# Shaping a minibinder against a DUF1642 protein

The target is the DUF1642 domain-containing protein of Faecalibacillus intestinalis.

Target sequence: MKNFEAYEEKIKELNYNFAIKNDECVRCINICERCEFISNPFGSCPQNKTKWLYKEYIEPKPKVKIPLATKYFLESLNDKYEWIAKDEDGAVWCYKFKPEKYTQDNNKRWTVYGRGNIAGFRDVFKKEIFDFLSWEDEEPTNIKELLENCEVIEDE

Starting minibinder: MDVSNPEDMKEFFRLLTKKAYGKPVSPEEKEEVADFLARLVRKDGDKAKRVFKAMVDADSEEELAKALEKIL

Predicted structure:
């Protein structure tokens, strides 16, 4: 499926006057900051638009819904912590380097050289603030990517 | 405990520090710490972030206690 097919209704709604910002098809208002069609030094906006229309559609990542406490916690981490993951026993750890699953014994966990975790703090949070993490995840969660693609669950 | 009350905040910090470093706290104290933290997040996000940063950055119980005292 090409982008012109996937976005057909939206493009028509915008009377073909559209831009792509942050993976979202929006009305072009000639403010080109962060527009995908302006970033290439070798193409004009119409040329880049045409190239984009005929690219394969890549479904955008769904936003991850996280509690406000989770967002504030992740925003407060020292920059050296880039990864977060949940072990089978429910413990959540932060890591400097991308961890890998260790399943060779009864203690199934994520592991990495030079662990930078905060072992005790899970007991001071309500359990649900990390419910978006699971041992069933194939990959650990990159903290920066999560914060760029998250949606805060509204507080009552 | 009340997030607007400095004495309650001080008691929360004391309990948080004990819990973070594996010292015994009663079941009632565990629940109170979790509830206070949830209320702090809702009522004063900037202070909540400073608390979280202190928890992450501290390398010892003493260092955490000092960092939290600066937040009061």
């Amino acid at each position: 499926m090409k982008n012109f097919e996937a976005y057909e209704e939206k493009i028509k709604e915008l009377n073909y006057n559209f831009a792509i910002k942050n993976d979202e098809c929006v009305r072009c208002i000639n403010i080109c900051e962060r527009c995908e069609f302006i970033s290439n030094p070798f193409g004009s906006c119409p040329q880049n638009k045409t190239k984009w229309l005929y690219k394969e559609y890549i479904e955008p990542k769904p936003k991850v819904k996280i509690p406000l406490a989770t967002k504030y916690f992740l925003e407060s981490l020292n920059d050296k912590y880039e990864w977060i993951a949940k072990d089978e026993d429910g413990a959540v750890w932060c890591y400097k380097f991308k961890p890998e699953k260790y399943t060779q014994d009864n203690n199934k966990r994520w592991t990495v050289y030079g662990r930078g975790n905060i072992a005790g703090f899970r007991d001071v949070f309500k359990k649900e603030i990390f419910d978006f993490l699971s041992w069933e995840d194939e990959e650990p969660t990159n903290i920066k990517e999560l914060l760029e693609n998250c949606e805060v669950i509204e507080d009552e | 405990m009340d997030v607007s009350n400095p004495e309650d905040m001080k008691e929360f910090f004391r309990l948080l520090t004990k819990k973070a470093y594996g010292k015994p706290v009663s079941p009632e104290e565990k629940e109170e710490v979790a509830d206070f933290l949830a209320r702090l997040v809702r009522k004063d996000g900037d202070k909540a972030k400073r608390v979280f940063k202190a928890m992450v950055d501290a390398d010892s119980e003493e260092e955490l206690a000092k960092a939290l005292e600066k937040i009061l």

Nothing here has been measured: the structures and all effects on binding are computed predictions.

## 1. G45A

If the binder takes G45A, its complex is predicted to form less readily. Gly45, in the binder's third helix, only grazes target Tyr72, yet with alanine there is no dependable binding mode. Even a methyl group may be too much here. The starting design remains the template.

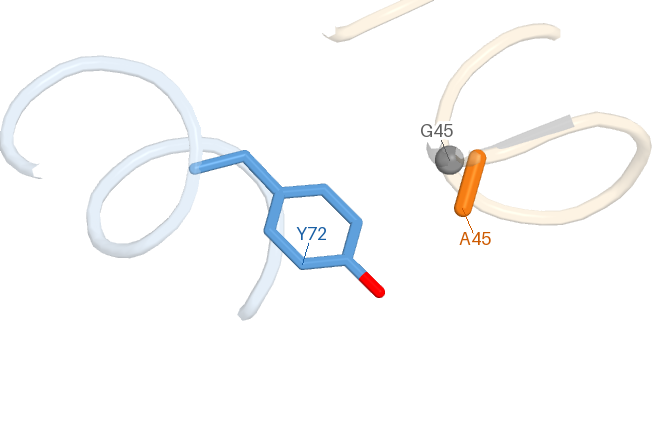
G45A beside target Tyr72, with the old side chain in gray, the new in orange and the target in blue. Here and below, any dashes link polar atoms that lie close in one sampled model; the text follows the consensus of the predictions, so the two can differ.

## 2. A34Q

In the A34Q mutant, predicted binding is greatly enhanced. Ala34, in the binder's second helix, merely brushes target Val124. Glutamine hydrogen-bonds to the backbone of target Asp123 and Phe125 and lies against Phe125 and Lys126, apparently having the reach and polarity this loop needs.

Binder Lys30 also gains a salt bridge to target Asp123, and binder Val56 a backbone hydrogen bond to target Lys80. Some contacts go, including the salt bridge from binder Lys49 to target Glu75. This variant becomes the template.

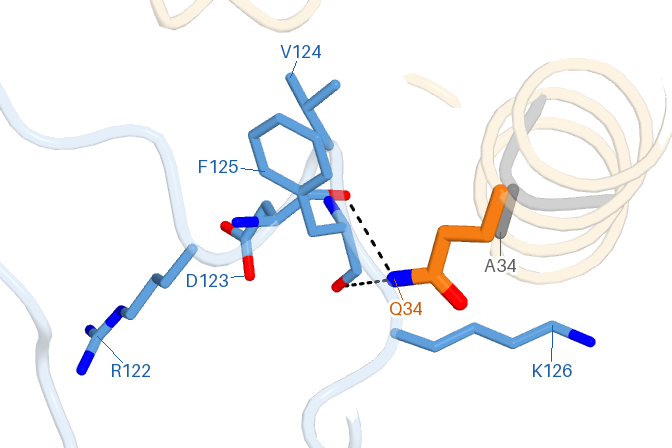
A34Q with target residues Arg122 through Lys126.

## 3. K49R

Following K49R, the modelled complex is about equally stable. Either side chain rests against target Tyr72 from the third helix, so one long, positive residue seems to serve as well as the other. The template keeps lysine.

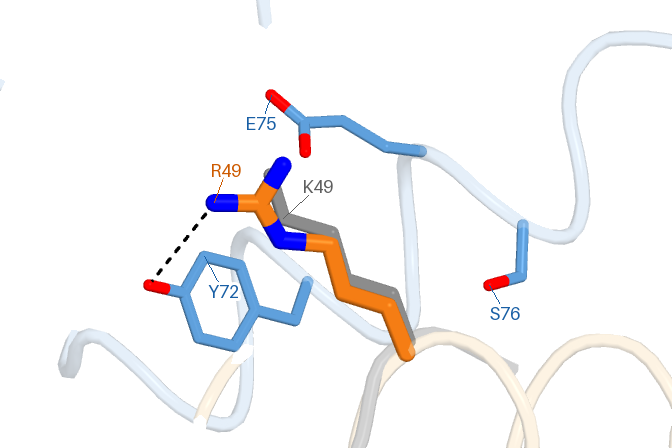
K49R with target Tyr72, Glu75 and Ser76.

## 4. L37K

L37K seems to diminish predicted affinity sharply. Leu37, in the binder's second helix, sits against target Phe125, and the lysine variant cannot be placed reliably. The likely cost is burying a charge against an aromatic ring. Leucine stays.

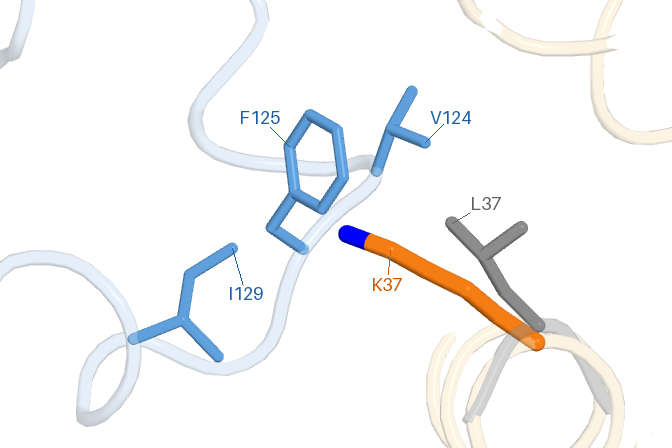
L37K laid onto the earlier design's pose, with target Val124, Phe125 and Ile129.

## 5. V41M

As for V41M, predicted binding suffers badly. Binder Val41 projects from the second helix to nestle among Leu68, Ala69 and Tyr72 on a target helix. With methionine no convincing complex emerges, perhaps because the longer chain, though hydrophobic, overfills the space. The template is unchanged.

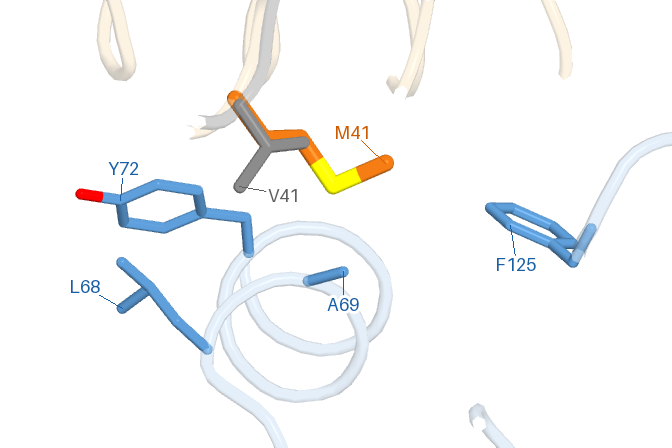
V41M with target Leu68, Ala69, Tyr72 and Phe125.

## 6. Q34F

Under Q34F, computed affinity moves downward. The ring lies against target Val124, Phe125 and Lys126, but cannot make glutamine's hydrogen bonds to the loop backbone. Elsewhere, binder Lys19 and Lys49 gain contacts, while binder Val56 and Asp59 lose their links to target Lys80. Hydrophobic contact appears a poor trade for those hydrogen bonds, and Gln34 is retained.

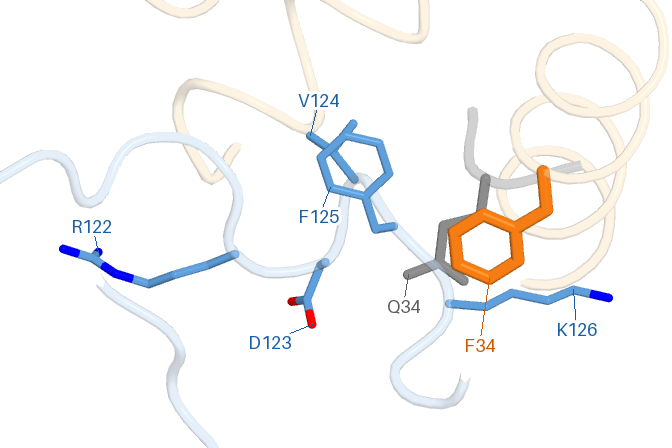
Q34F with target residues Arg122 through Lys126.

## 7. Q34N

If the binder undergoes Q34N, the complex is expected to form less readily. Asparagine keeps the amide but is one methylene shorter, probably too short to reach the loop backbone. It loses the hydrogen bonds and contacts only target Lys126, while binder Lys19 and Lys30 lose their salt bridges to target Asp123. Glutamine stays.

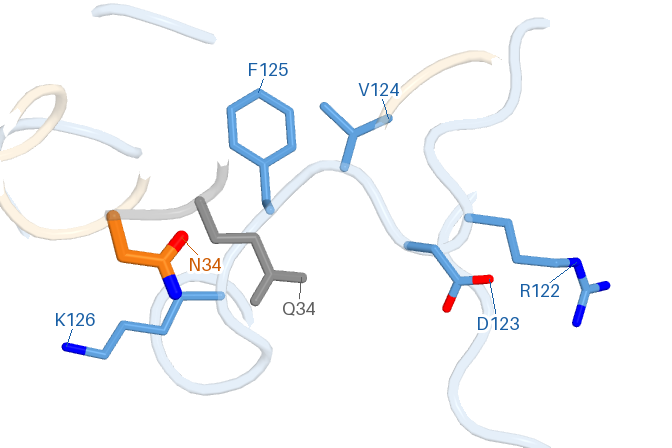
Q34N with target residues Arg122 through Lys126.

## 8. L16H

The L16H mutant shows greatly diminished predicted binding. Leu16, in the binder's first helix, covers target Val124, and with histidine the binder finds no well-defined position. A polar ring is presumably a poor partner for valine's methyl groups. The substitution is dropped.

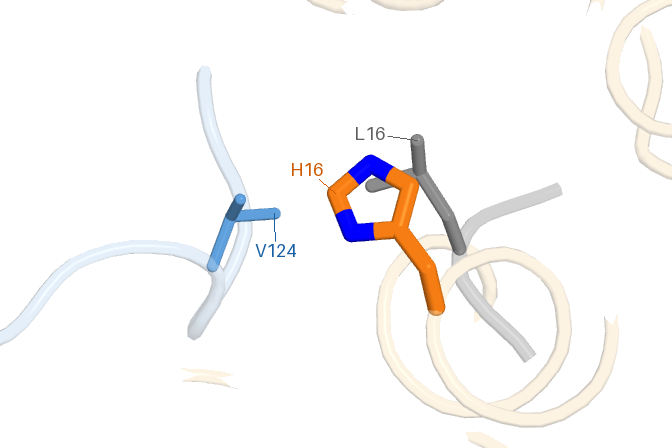
L16H with target Val124.

## 9. V41L

Following V41L, the complex is predicted to be far less stable. Valine's fit against target Leu68, Ala69 and Tyr72 gives way to an uncertain placement. Leucine adds just one carbon and branches farther out, which suggests that this site is strict about shape. The template keeps valine.

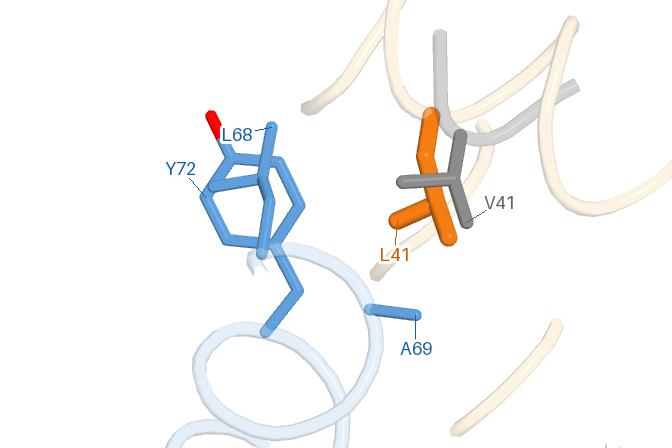
V41L with target Leu68, Ala69 and Tyr72.

## 10. V41Q

V41Q appears to weaken modelled affinity severely. No reliable arrangement replaces valine's contacts with target Leu68, Ala69 and Tyr72. Glutamine is both longer and more polar, and either property could count against it on this nonpolar patch. It is not carried forward.

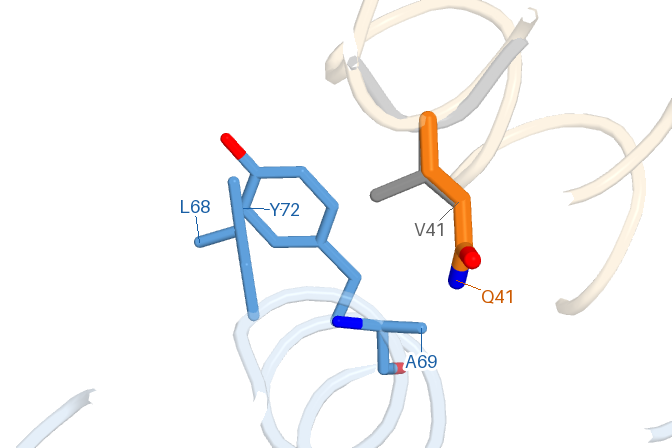
V41Q laid onto the earlier design's pose, with target Leu68, Ala69 and Tyr72.

## 11. V41F

With V41F, computed binding suffers heavily. The binder has no trustworthy placement once a ring replaces the valine facing target Leu68, Ala69 and Tyr72. Methionine, leucine, glutamine and phenylalanine differ in chemistry but are all larger than valine, so crowding is the simplest shared explanation. The template stands.

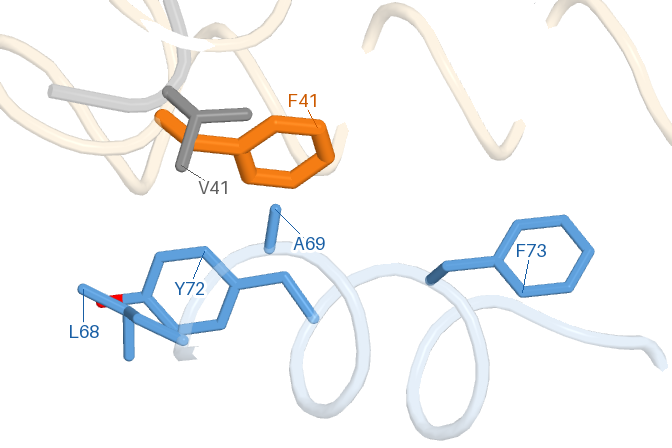
V41F with target Leu68, Ala69, Tyr72 and Phe73.

## 12. L37I

Under L37I, predicted affinity moves upward. Isoleucine keeps leucine's contact with target Phe125 and adds target Val124. Moving the branch nearer the backbone seems to fit the same hydrophobic volume more closely to the loop. Ile37 joins Gln34 in the template.

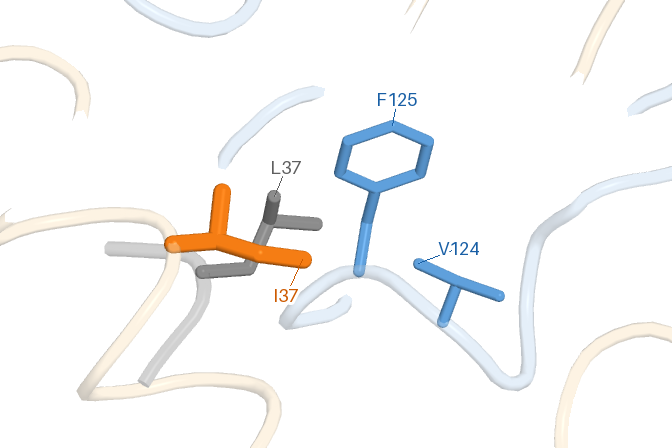
L37I with target Val124 and Phe125.

## 13. K49R

If this newer template takes K49R, the complex is expected to form about as readily. Arginine again leans on target Tyr72 just as lysine does, and its guanidinium group picks up no new partner. Lysine is kept.

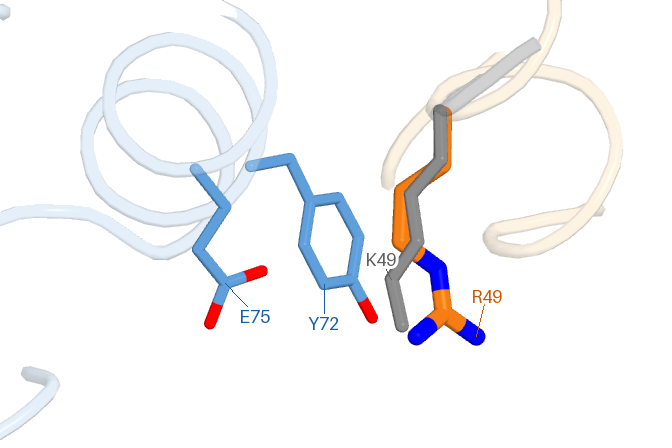
K49R with target Tyr72 and Glu75.

## 14. D35P

In the D35P mutant, modelled binding is diminished. Asp35, in the binder's second helix, forms a salt bridge with target Lys126, whereas proline makes no lasting contact. Losing the charge pair may be explanation enough, though proline could also distort the helix beside binder Gln34. Aspartate stays.

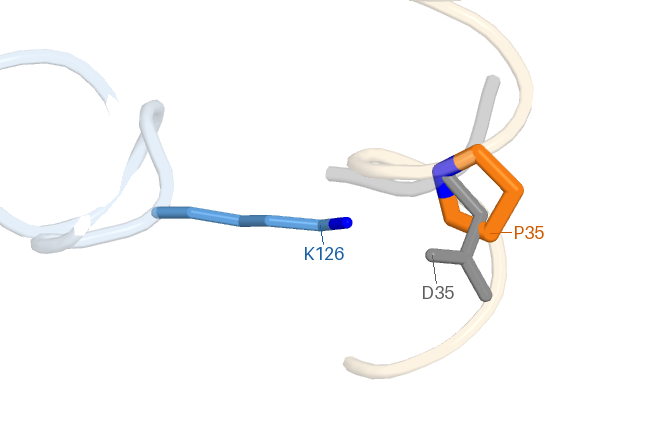
D35P with target Lys126.

## 15. A48F

Following A48F, the predicted complex is much less stable. Ala48, in the binder's third helix, only skims target Tyr72, and phenylalanine leaves the binding mode unresolved. As at binder Gly45, one turn away, light contact apparently does not mean spare room. The template keeps alanine.

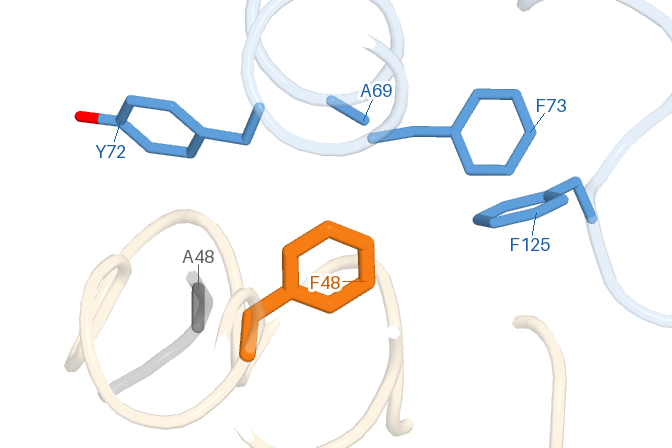
A48F with target Ala69, Tyr72, Phe73 and Phe125.

## 16. K19L

K19L seems to enhance predicted affinity. Lys19, in the binder's first helix, lies against target Asp123, while leucine makes only glancing contact with target Asp123 and Val124. These contacts do not account for the gain. Leucine might stabilize the helix or suit the nonpolar surroundings of binder Leu16, but that is conjecture. Leu19 enters the template.

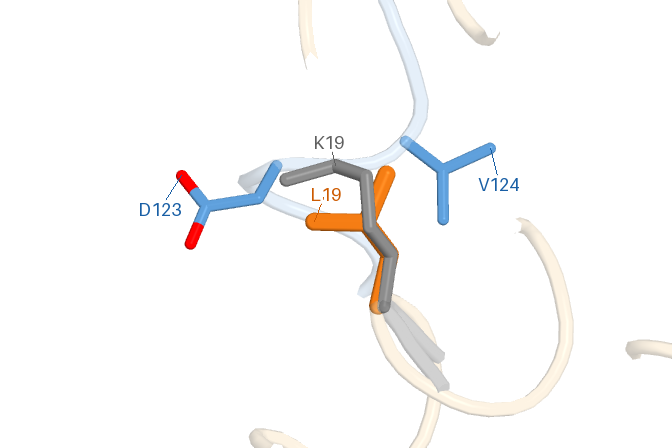
K19L with target Asp123 and Val124.

## 17. Q34V

In the case of Q34V, predicted binding suffers. Valine touches target Val124, Phe125 and Lys126, but its side chain cannot replace glutamine's hydrogen bonds, the probable source of the decline. Binder Asp35 also loses its salt bridge to target Lys126, and binder Met55 its contact with target Phe125. Glutamine is retained.

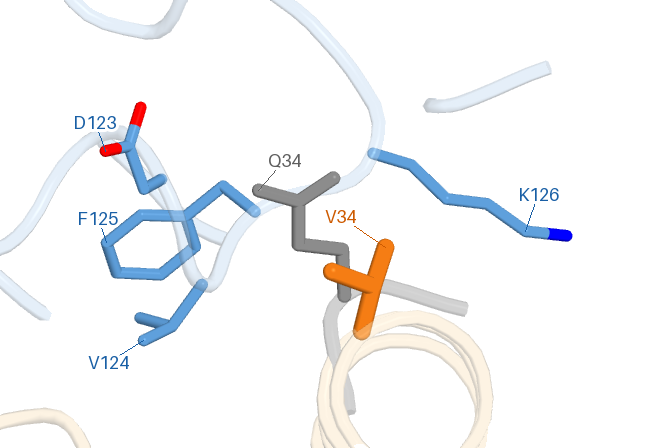
Q34V with target residues Asp123 through Lys126.

## 18. Q34A

Under Q34A, computed affinity falls. Restoring the original alanine removes the hydrogen bonds to target Asp123 and Phe125 and leaves this position touching only target Lys126. Contacts elsewhere hold, which supports a direct contribution from the glutamine side chain. The template is unchanged.

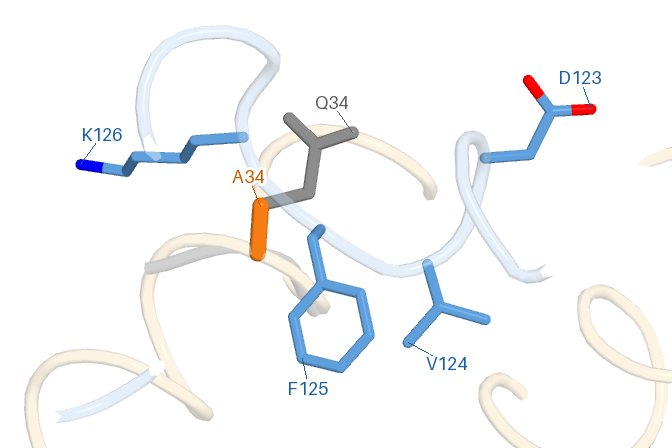
Q34A with target residues Asp123 through Lys126.

## 19. K53T

If the binder undergoes K53T, its complex is predicted to form about as readily. Both lysine and threonine merely brush target Ser76 from the third helix, suggesting a peripheral position where length and charge matter little. The template keeps lysine.

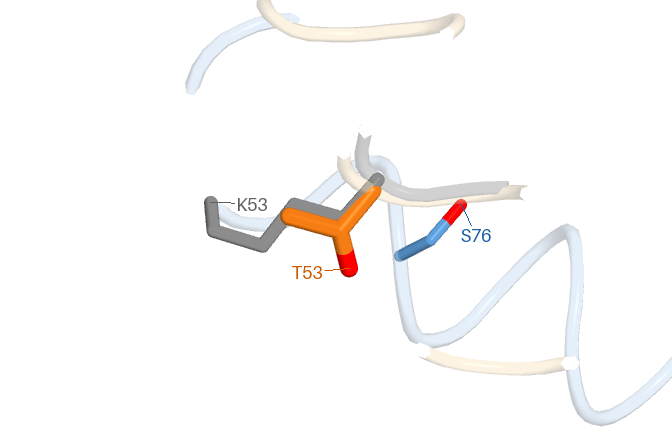
K53T with target Ser76.

## What this target wants from a binder

The best design carries K19L, A34Q and L37I. It is predicted to bind far better than the starting design, through a confidently modelled interface.

Final sequence: MDVSNPEDMKEFFRLLTKLAYGKPVSPEEKEEVQDFIARLVRKDGDKAKRVFKAMVDADSEEELAKALEKIL

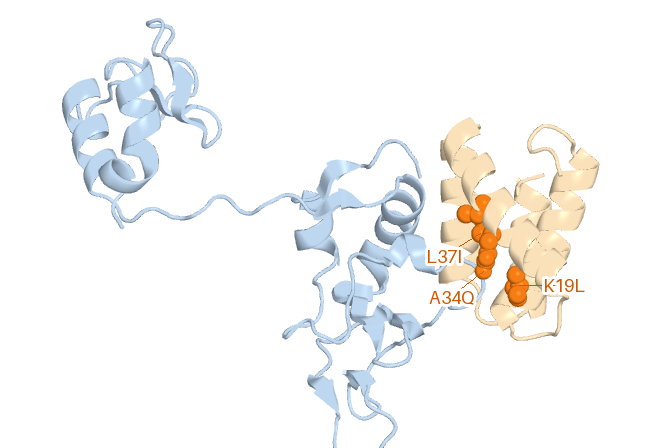
The whole final complex, with the target in pale blue, the binder in pale orange and the side chains that differ from the start as orange spheres.

The predictions favor a binder that grips both the target loop from Phe121 to Lys126 and the helical surface around target Tyr72. At the loop, they favor glutamine at binder position 34, where its amide reaches the target backbone; alanine, asparagine, valine and phenylalanine all fare worse. Binder Leu16 and Ile37 cover the loop's hydrophobic side chains, with isoleucine preferred to leucine at 37. On either side, binder Lys30 and Asp35 pair with target Asp123 and Lys126. Leucine is favored over lysine at binder position 19, for unclear reasons.

Against the target helix, the predictions favor compact binder residues: Val41, Gly45 and Ala48. Binder Phe52, Met55 and Val56 supply further hydrophobic contact, though no trial tests their preferences. Arginine at binder position 49 and threonine at 53 are tolerated without predicted benefit.

The changes to avoid in the binder, on these predictions, are added bulk at 41, 45 or 48, polar or charged side chains at 16 or 37, proline at 35, and the loss of glutamine's hydrogen bonds at 34.